# A nanobody against a Bacillota acyl carrier protein

A histidine flanked by two glycines marks this site on an acyl carrier protein from Bacillota. Its loop follows a helix and lies near a second helix rich in aspartate and glutamate. All structures here are computed, and the binding verdicts derive from them, not from measurement.

Target: MITDVVKGIIAEVIGHGDPNEVSTSMDFEDDLQMDEDDLVEVLEALEAEYDIDLVNLDYSQFKKVKHLISYLKEIL

Starting nanobody: QVQLVESGGGLVRTGGSLRLSCAASGSTSRIKFWKWYRQAPGLQREWIATINSSGRTFYASSVEGRFTGSRENEETVYLYLNNLEPEDTAVYYCEVRLRGSYVTYWGQGTQVTVSS

This is the structural model for those sequences.
């Protein structure tokens, strides 16, 4: 559920049409080639989806997709 | 604020090749990525390829290895269709997304027909 939402948003931000190609073990920068603006866009979409505050965190803690998913599972 | 025109479709035999073009006008410097979709009669639109502004490409598994996308410039992308089969028959569309927006723009489509 959360995993599928996160994969869908990441795929949309980078323009990949198949969310299943986004692996939770992927690094945002090295594997997905996302810059800070891309990551912020993902976080903003998640804020809208779940009505939470993410962009004010130290999001440098989210190096991999699974780190973001684990955080979301803890607070949701 | 972006208009798109697809072209290059036509009738080809199985095994043939085509080059599709998507030409954009308007706020083209703001384009984040270009997507190619296709729609066969009675089916839903199927995503087939994306070209981002840096030239990186993604492909659906149904076309990977046969189709190649490339970006010519800020206004034009191509989709090279190789080893075409009758199941590739569809109207092919391009779509763009602008940076900082979730609004997308679509063209009118170009018909590709592959005969056996």
């Amino acid at each position: 559920m959360i995993t599928d939402v996160v994969k869908g948003i990441i795929a949309e931000v980078i323009g990949h049409g198949d969310p299943n190609e986004v692996s939770t073990s992927m690094d945002f920068e090295d594997d997905l080639q996302m810059d800070e603006d891309d990551l912020v866009e993902v976080l903003e979409a998640l804020e809208a989806e779940y009505d939470i505050d993410l962009v004010n965190l130290d999001y440098s803690q989210f190096k991999k997709v699974k780190h973001l998913i684990s955080y979301l599972k803890e607070i949701l | 604020q972006v208009q798109l025109v697809e072209s290059g479709g036509g009738l080809v035999r199985t095994g043939g090749s085509l080059r599709l073009s998507c030409a954009a006008s308007g706020s083209t410097s703001r384009i984040k990525f270009w997507k190619w979709y296709r729609q066969a009669p009675g089916l839903q639109r199927e995503w087939i390829a994306t070209i981002n502004s840096s030239g990186r490409t993604f492909y659906a598994s149904s076309v990977e290895g046969r189709f190649t996308g490339s970006r010519e410039n800020e206004e034009t992308v191509y989709l090279y269709l190789n080893n075409l089969e009758p199941e590739d028959t569809a109207v092919y569309y391009c779509e763009v997304r602008l940076r900082g927006s979730y609004v997308t723009y679509w063209g009118q489509g170009t018909q590709v027909t592959v005969s056996s």

Nanobody numbering runs sequentially along the chain. Each round makes replacements in the nanobody and compares the result with the parent sequence, the best design so far.

At the start, the nanobody's Phe33, Lys35, Trp47, Thr50 and Phe58 cover the target's Ile14–Gly17 stretch, while its Lys32, Lys35 and Arg97 pair with target carboxylates.

## CDR1 and CDR2 along the histidine loop

Round 1 logs p.Asn52Arg, and predicted affinity improves. In CDR2, Asn52 has no stable contact, whereas arginine lies against the target's Ile14 and forms a salt bridge with Asp38. Its long stem and charged tip plausibly suit a hydrophobic residue beside an acid. Arg52 is carried forward.

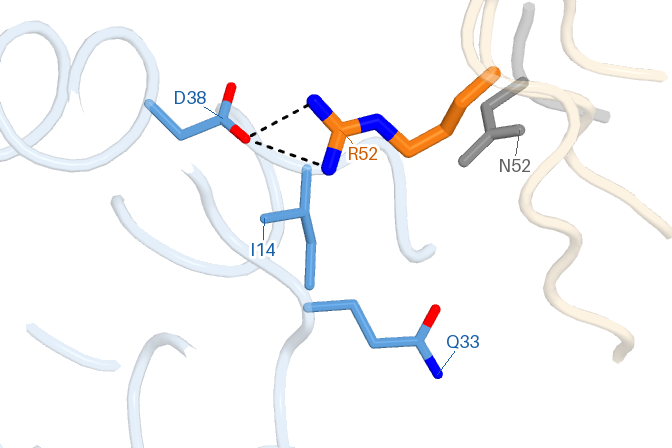
Position 52 in p.Asn52Arg near target Ile14, Gln33 and Asp38, with the old side chain gray, the new one orange and target residues blue. Each close-up shows one of several predicted models, with close polar atoms joined by dashes; only those that persist from model to model count as bonds in the text.

In round 2, the verdict on p.Thr50Ser is essentially unchanged predicted binding. Serine preserves this CDR2 position's hydrogen bond to the backbone of target Gly15 but loses threonine's packing there. The hydroxyl may therefore matter more than the methyl. The parent sequence keeps Thr50.

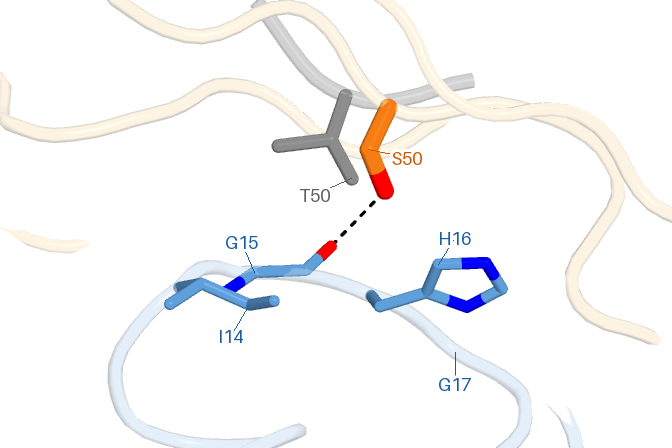
The p.Thr50Ser site with target Ile14, Gly15, His16 and Gly17.

Carrying p.Lys35Arg and p.Arg52Leu, the round 3 binder is impaired in predicted binding. In CDR1, position 35 trades packing on target Gly15 for a salt bridge with Glu12. Leu52 only grazes the target's Ile14 and cannot pair with Asp38. That lost bridge is a likely cost, though the replacements are not separated. Neither is kept.

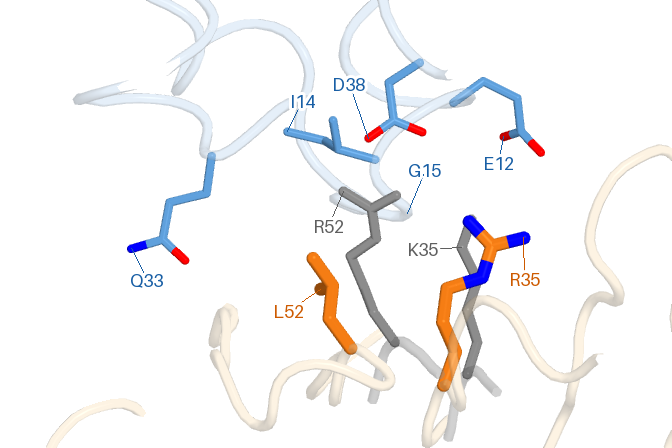
The p.Arg52Leu and p.Lys35Arg sites with target Glu12, Ile14, Gly15 and Asp38.

For round 4, the prediction is that p.Phe33Ile with p.Arg52Asn weakens binding greatly. No reliable pose emerges, so the new contacts cannot be read. Previously, CDR1's Phe33 rests on target Ile14 and Gly15, and Arg52 reaches Ile14 and Asp38. The starting design has a defined interface with Asn52, which suggests that branched isoleucine is a poor substitute for the flat ring. Both are dropped.

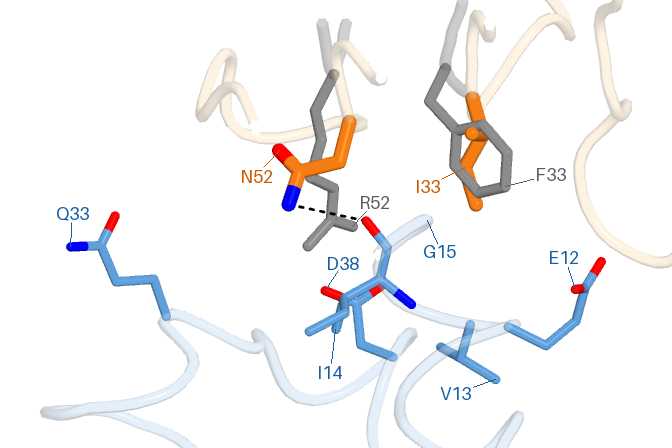
The p.Phe33Ile and p.Arg52Asn sites with target Ile14, Gly15 and Asp38.

With p.Phe33Trp and p.Ser54Asn in round 5, modelled binding improves. Trp33 stays on target Gly15, no longer packs on Ile14, and hydrogen-bonds to the Glu12 backbone, plausibly through its indole NH. In CDR2, Asn54 hydrogen-bonds to target Gln33, where serine has no stable contact.

The nanobody's Lys32 also gains packing on target Val13, and Arg52 bonds to the backbone of target Leu32 and Gln33. Either replacement could be responsible for the gain, and both enter the parent sequence.

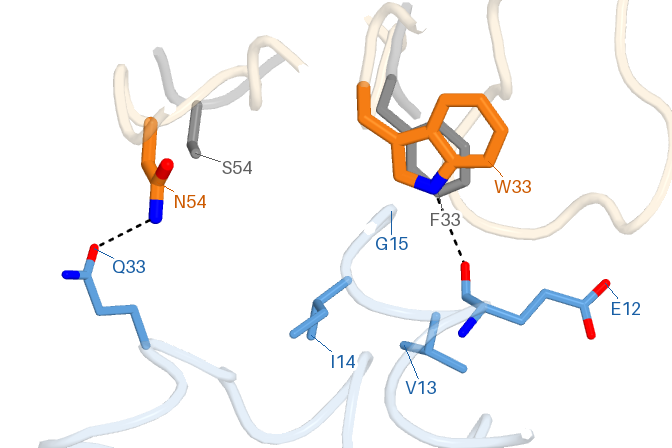
The p.Phe33Trp and p.Ser54Asn sites with target Glu12, Gly15 and Gln33.

## Around the target's Glu12 and Glu41

Round 6 tests p.Arg97Asn with p.Tyr102Asp, both in CDR3, and the predicted effect is severely detrimental. Arg97 bonds to the target's Glu12 backbone and pairs with Glu41, while Tyr102 brushes Glu44. Neither new residue holds a contact, and the nanobody's Arg52, Arg56 and Phe58 lose interactions too. Removing a positive charge and adding a negative one probably suits this acidic surface badly. The pair is discarded.

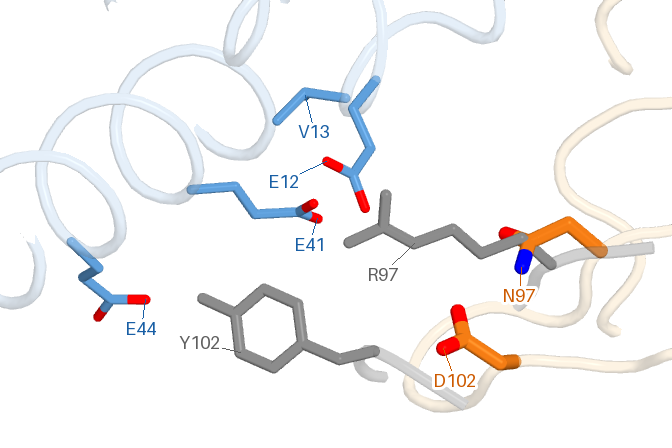
The p.Arg97Asn and p.Tyr102Asp sites with target Glu12, Glu41 and Glu44.

Round 7 logs p.Lys32Val with p.Lys35Glu, and predicted affinity worsens sharply. In the parent sequence, CDR1's Lys32 pairs with target Asp38 and Glu41, packs on Val13 and bonds to its backbone, while Lys35 lies on Gly15. The variant has no dependable pose. Valine cannot form those salt bridges, and glutamate may repel target Glu12, but their separate costs are unknown. Both lysines stay.

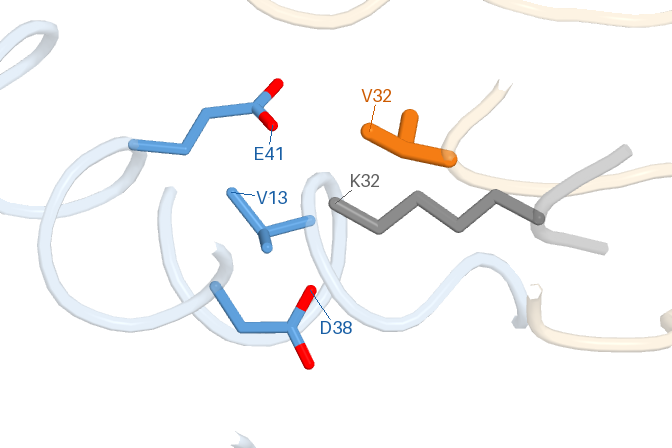
The p.Lys32Val site with target Val13, Asp38 and Glu41.

The round 8 verdict on p.Arg97Gly is reduced predicted binding. Glycine makes neither of arginine's links to target Glu12 and Glu41. The nanobody's Lys32 also loses its Val13 packing and Asp38 bridge, and Phe58 leaves Gly15, so Arg97 may help seat other residues. It is retained.

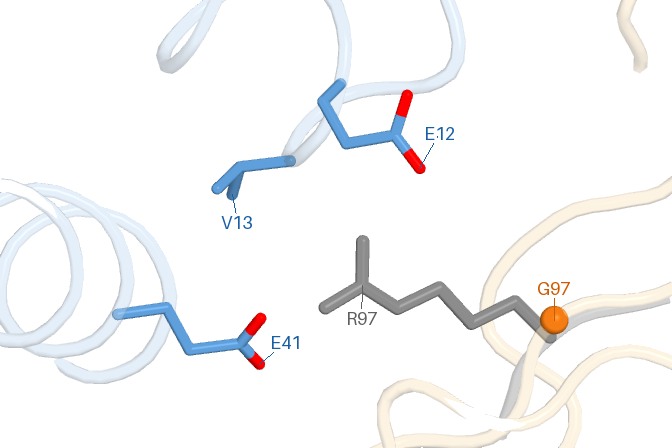
The p.Arg97Gly site with target Glu12, Val13 and Glu41.

Carrying p.Arg97Leu, the round 9 binder is expected to bind less well than the parent sequence. Leucine finds no lasting contact in place of the Glu12 and Glu41 links, and the nanobody's Lys32, Trp33 and Arg52 also lose interactions. Hydrophobic bulk appears not to replace arginine's charge and reach, so Arg97 stays.

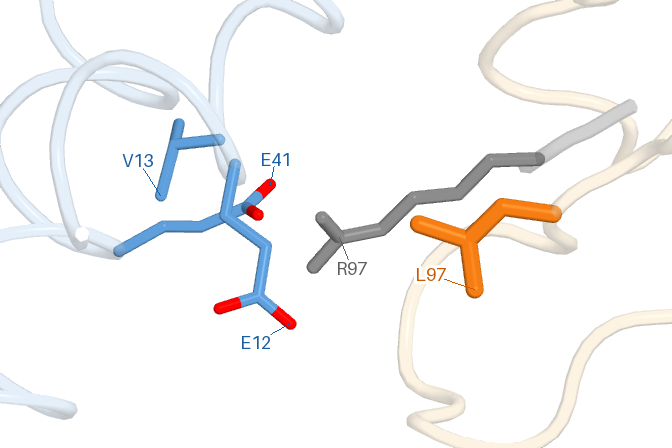
The p.Arg97Leu site with target Glu12, Val13 and Glu41.

## The tip of CDR3

For round 10, the prediction is that p.Gly100Arg strengthens binding. Gly100 has no stable contact. Arginine lies along target Asp37 and Glu41, forms salt bridges with Asp37 and Glu44, and uses its backbone to hydrogen-bond to Glu41. A long cation seems well matched to this row of acids, and Arg100 joins the parent sequence.

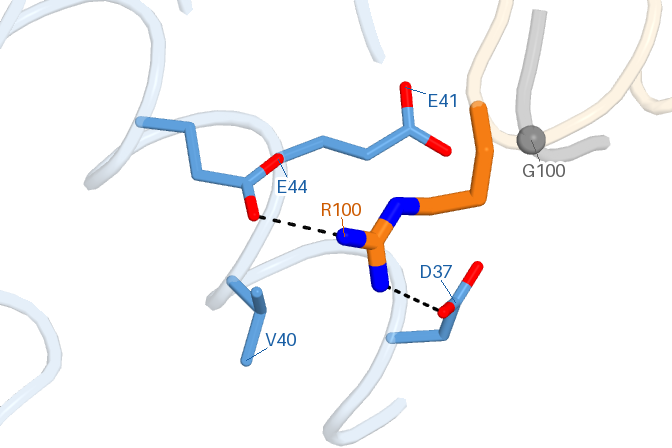
The p.Gly100Arg site with target Asp37, Val40, Glu41 and Glu44.

With p.Arg100Tyr in round 11, modelled binding weakens. Tyrosine packs on target Asp37 and hydrogen-bonds to it, but the salt bridges and Glu41 contacts disappear. A neutral polar ring apparently does only part of arginine's job, and it is not kept.

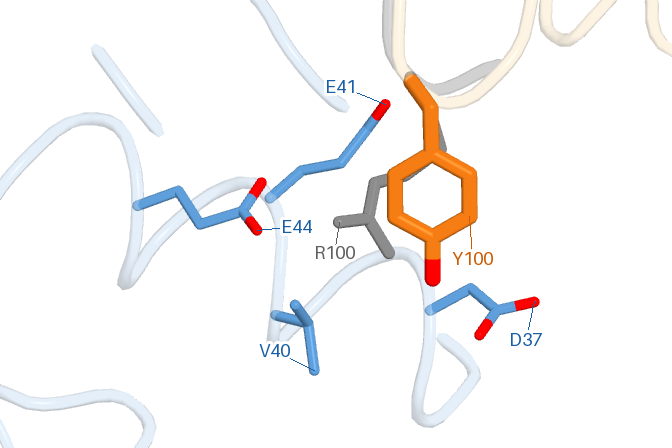
The p.Arg100Tyr site with target Asp37, Glu41 and Glu44.

Round 12 tests p.Arg100Ile, and the predicted effect is strongly detrimental. Isoleucine retains none of arginine's contacts, probably because it is shorter and cannot bond to carboxylates through its side chain. The nanobody's Arg99 gains a bridge to target Asp38 and Tyr102 settles on Glu41, but Lys32 loses its bond to the Val13 backbone. Arg100 stays.

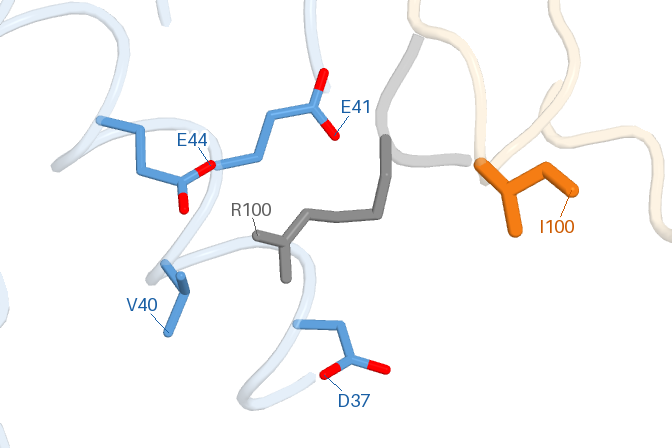
The p.Arg100Ile site with target Asp37, Glu41 and Glu44.

Round 13 logs p.Arg100Asp, and predicted affinity falls steeply. Aspartate holds no contact and is presumably repelled by the acids that arginine engages. The nanobody's Lys35 and Arg97 both lose bridges to target Glu12, and Phe58 comes off Gly15. The parent sequence stands.

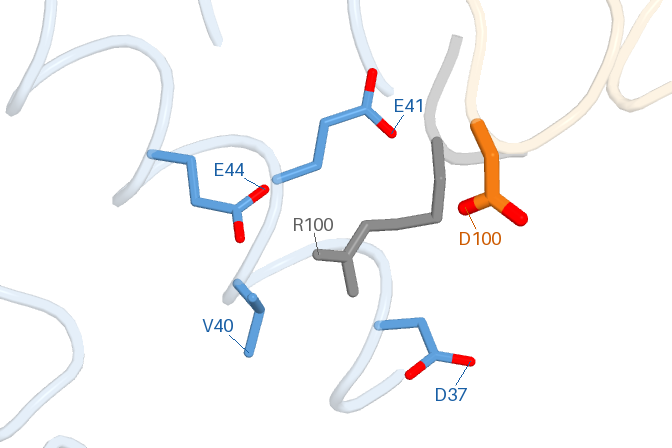
The p.Arg100Asp site with target Asp37, Glu41 and Glu44.

The round 14 verdict on p.Arg99Tyr is greatly reduced predicted binding. Arg99 only skims target Asp37 and Glu41, tyrosine makes no stable contact, and the nanobody's Lys32 loses its Val13 backbone bond. These changes hardly explain so large a drop. Longer-range attraction or CDR3 shape may contribute. Arg99 is retained.

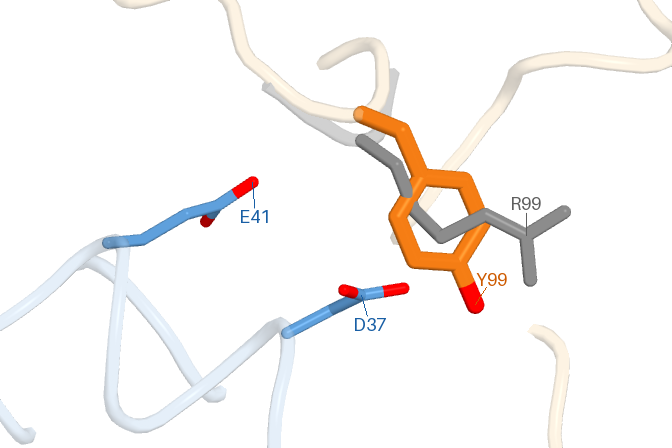
The p.Arg99Tyr site with target Asp37 and Glu41.

## Facing Glu12, Gly15 and His16

Carrying p.Lys35Arg and p.Tyr102Ser, the round 15 binder is improved in predicted binding. Arg35 pairs with target Glu12 and packs on Gly15, just as lysine does in the parent sequence. Neither residue at 102 has a stable contact. Meanwhile, the nanobody's Glu95 comes close to the like-charged target Glu12, and Phe58 loses its Gly15 packing. The contacts do not explain the gain, and neither replacement can be credited alone. Both are carried forward.

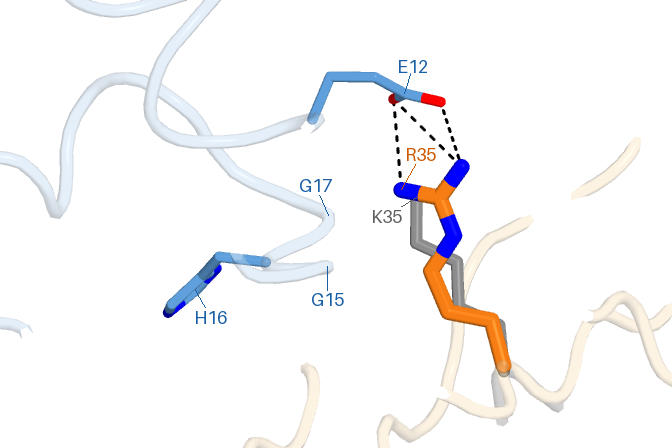
The p.Lys35Arg site with target Glu12, Gly15, His16 and Gly17.

For round 16, the prediction is that p.Phe58Leu weakens binding. In CDR2, Phe58 spans target Ile14 and His16, while leucine reaches only His16. The nanobody's Arg97 gains a bond to the Glu12 backbone, but Lys32 loses its bond to Val13. The broader ring probably covers this patch better, and Phe58 stays.

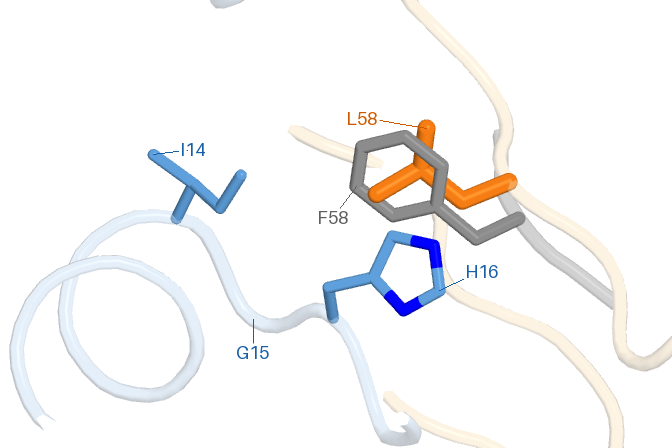
The p.Phe58Leu site with target Ile14, Gly15 and His16.

## The interface as a whole

The best design comes from round 15 and carries p.Phe33Trp, p.Lys35Arg, p.Asn52Arg, p.Ser54Asn, p.Gly100Arg and p.Tyr102Ser. It is predicted to bind far better than the starting nanobody, with a confidently modelled interface.

Final nanobody: QVQLVESGGGLVRTGGSLRLSCAASGSTSRIKWWRWYRQAPGLQREWIATIRSNGRTFYASSVEGRFTGSRENEETVYLYLNNLEPEDTAVYYCEVRLRRSSVTYWGQGTQVTVSS

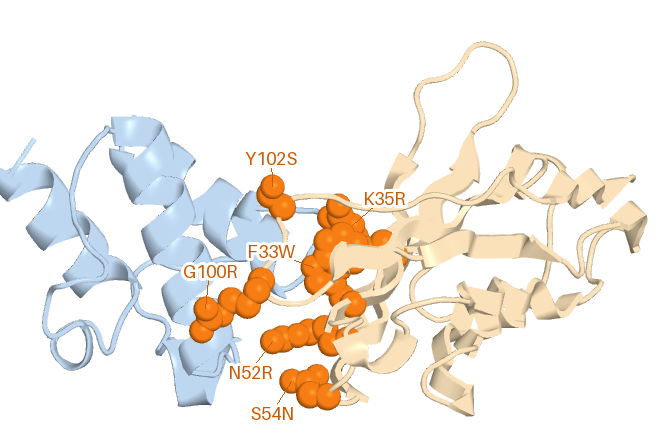
The final complex, with the target pale blue, the binder pale orange and side chains that differ from the start as orange spheres.

The predictions favor long, positive side chains facing the target's Glu12, Asp37, Asp38 and Glu41. Single replacements support arginine at nanobody positions 52, 97 and 100, and also at 99 despite its sparse contacts. Lys32 and a basic residue at 35 fit this pattern, although they are varied only alongside other changes.

Over the target's Ile14–Gly17 stretch, the models favor aromatic rings at nanobody positions 33 and 58, with Trp47 as an untested neighbor. Threonine or serine at 50 bonds to the target's backbone, and Asn54 offers a polar partner for target Gln33. The predictions argue against adding acids near the target's carboxylates, neutralizing the arginines at 52, 97, 99 or 100, and exchanging the rings at 33 or 58 for smaller aliphatic side chains.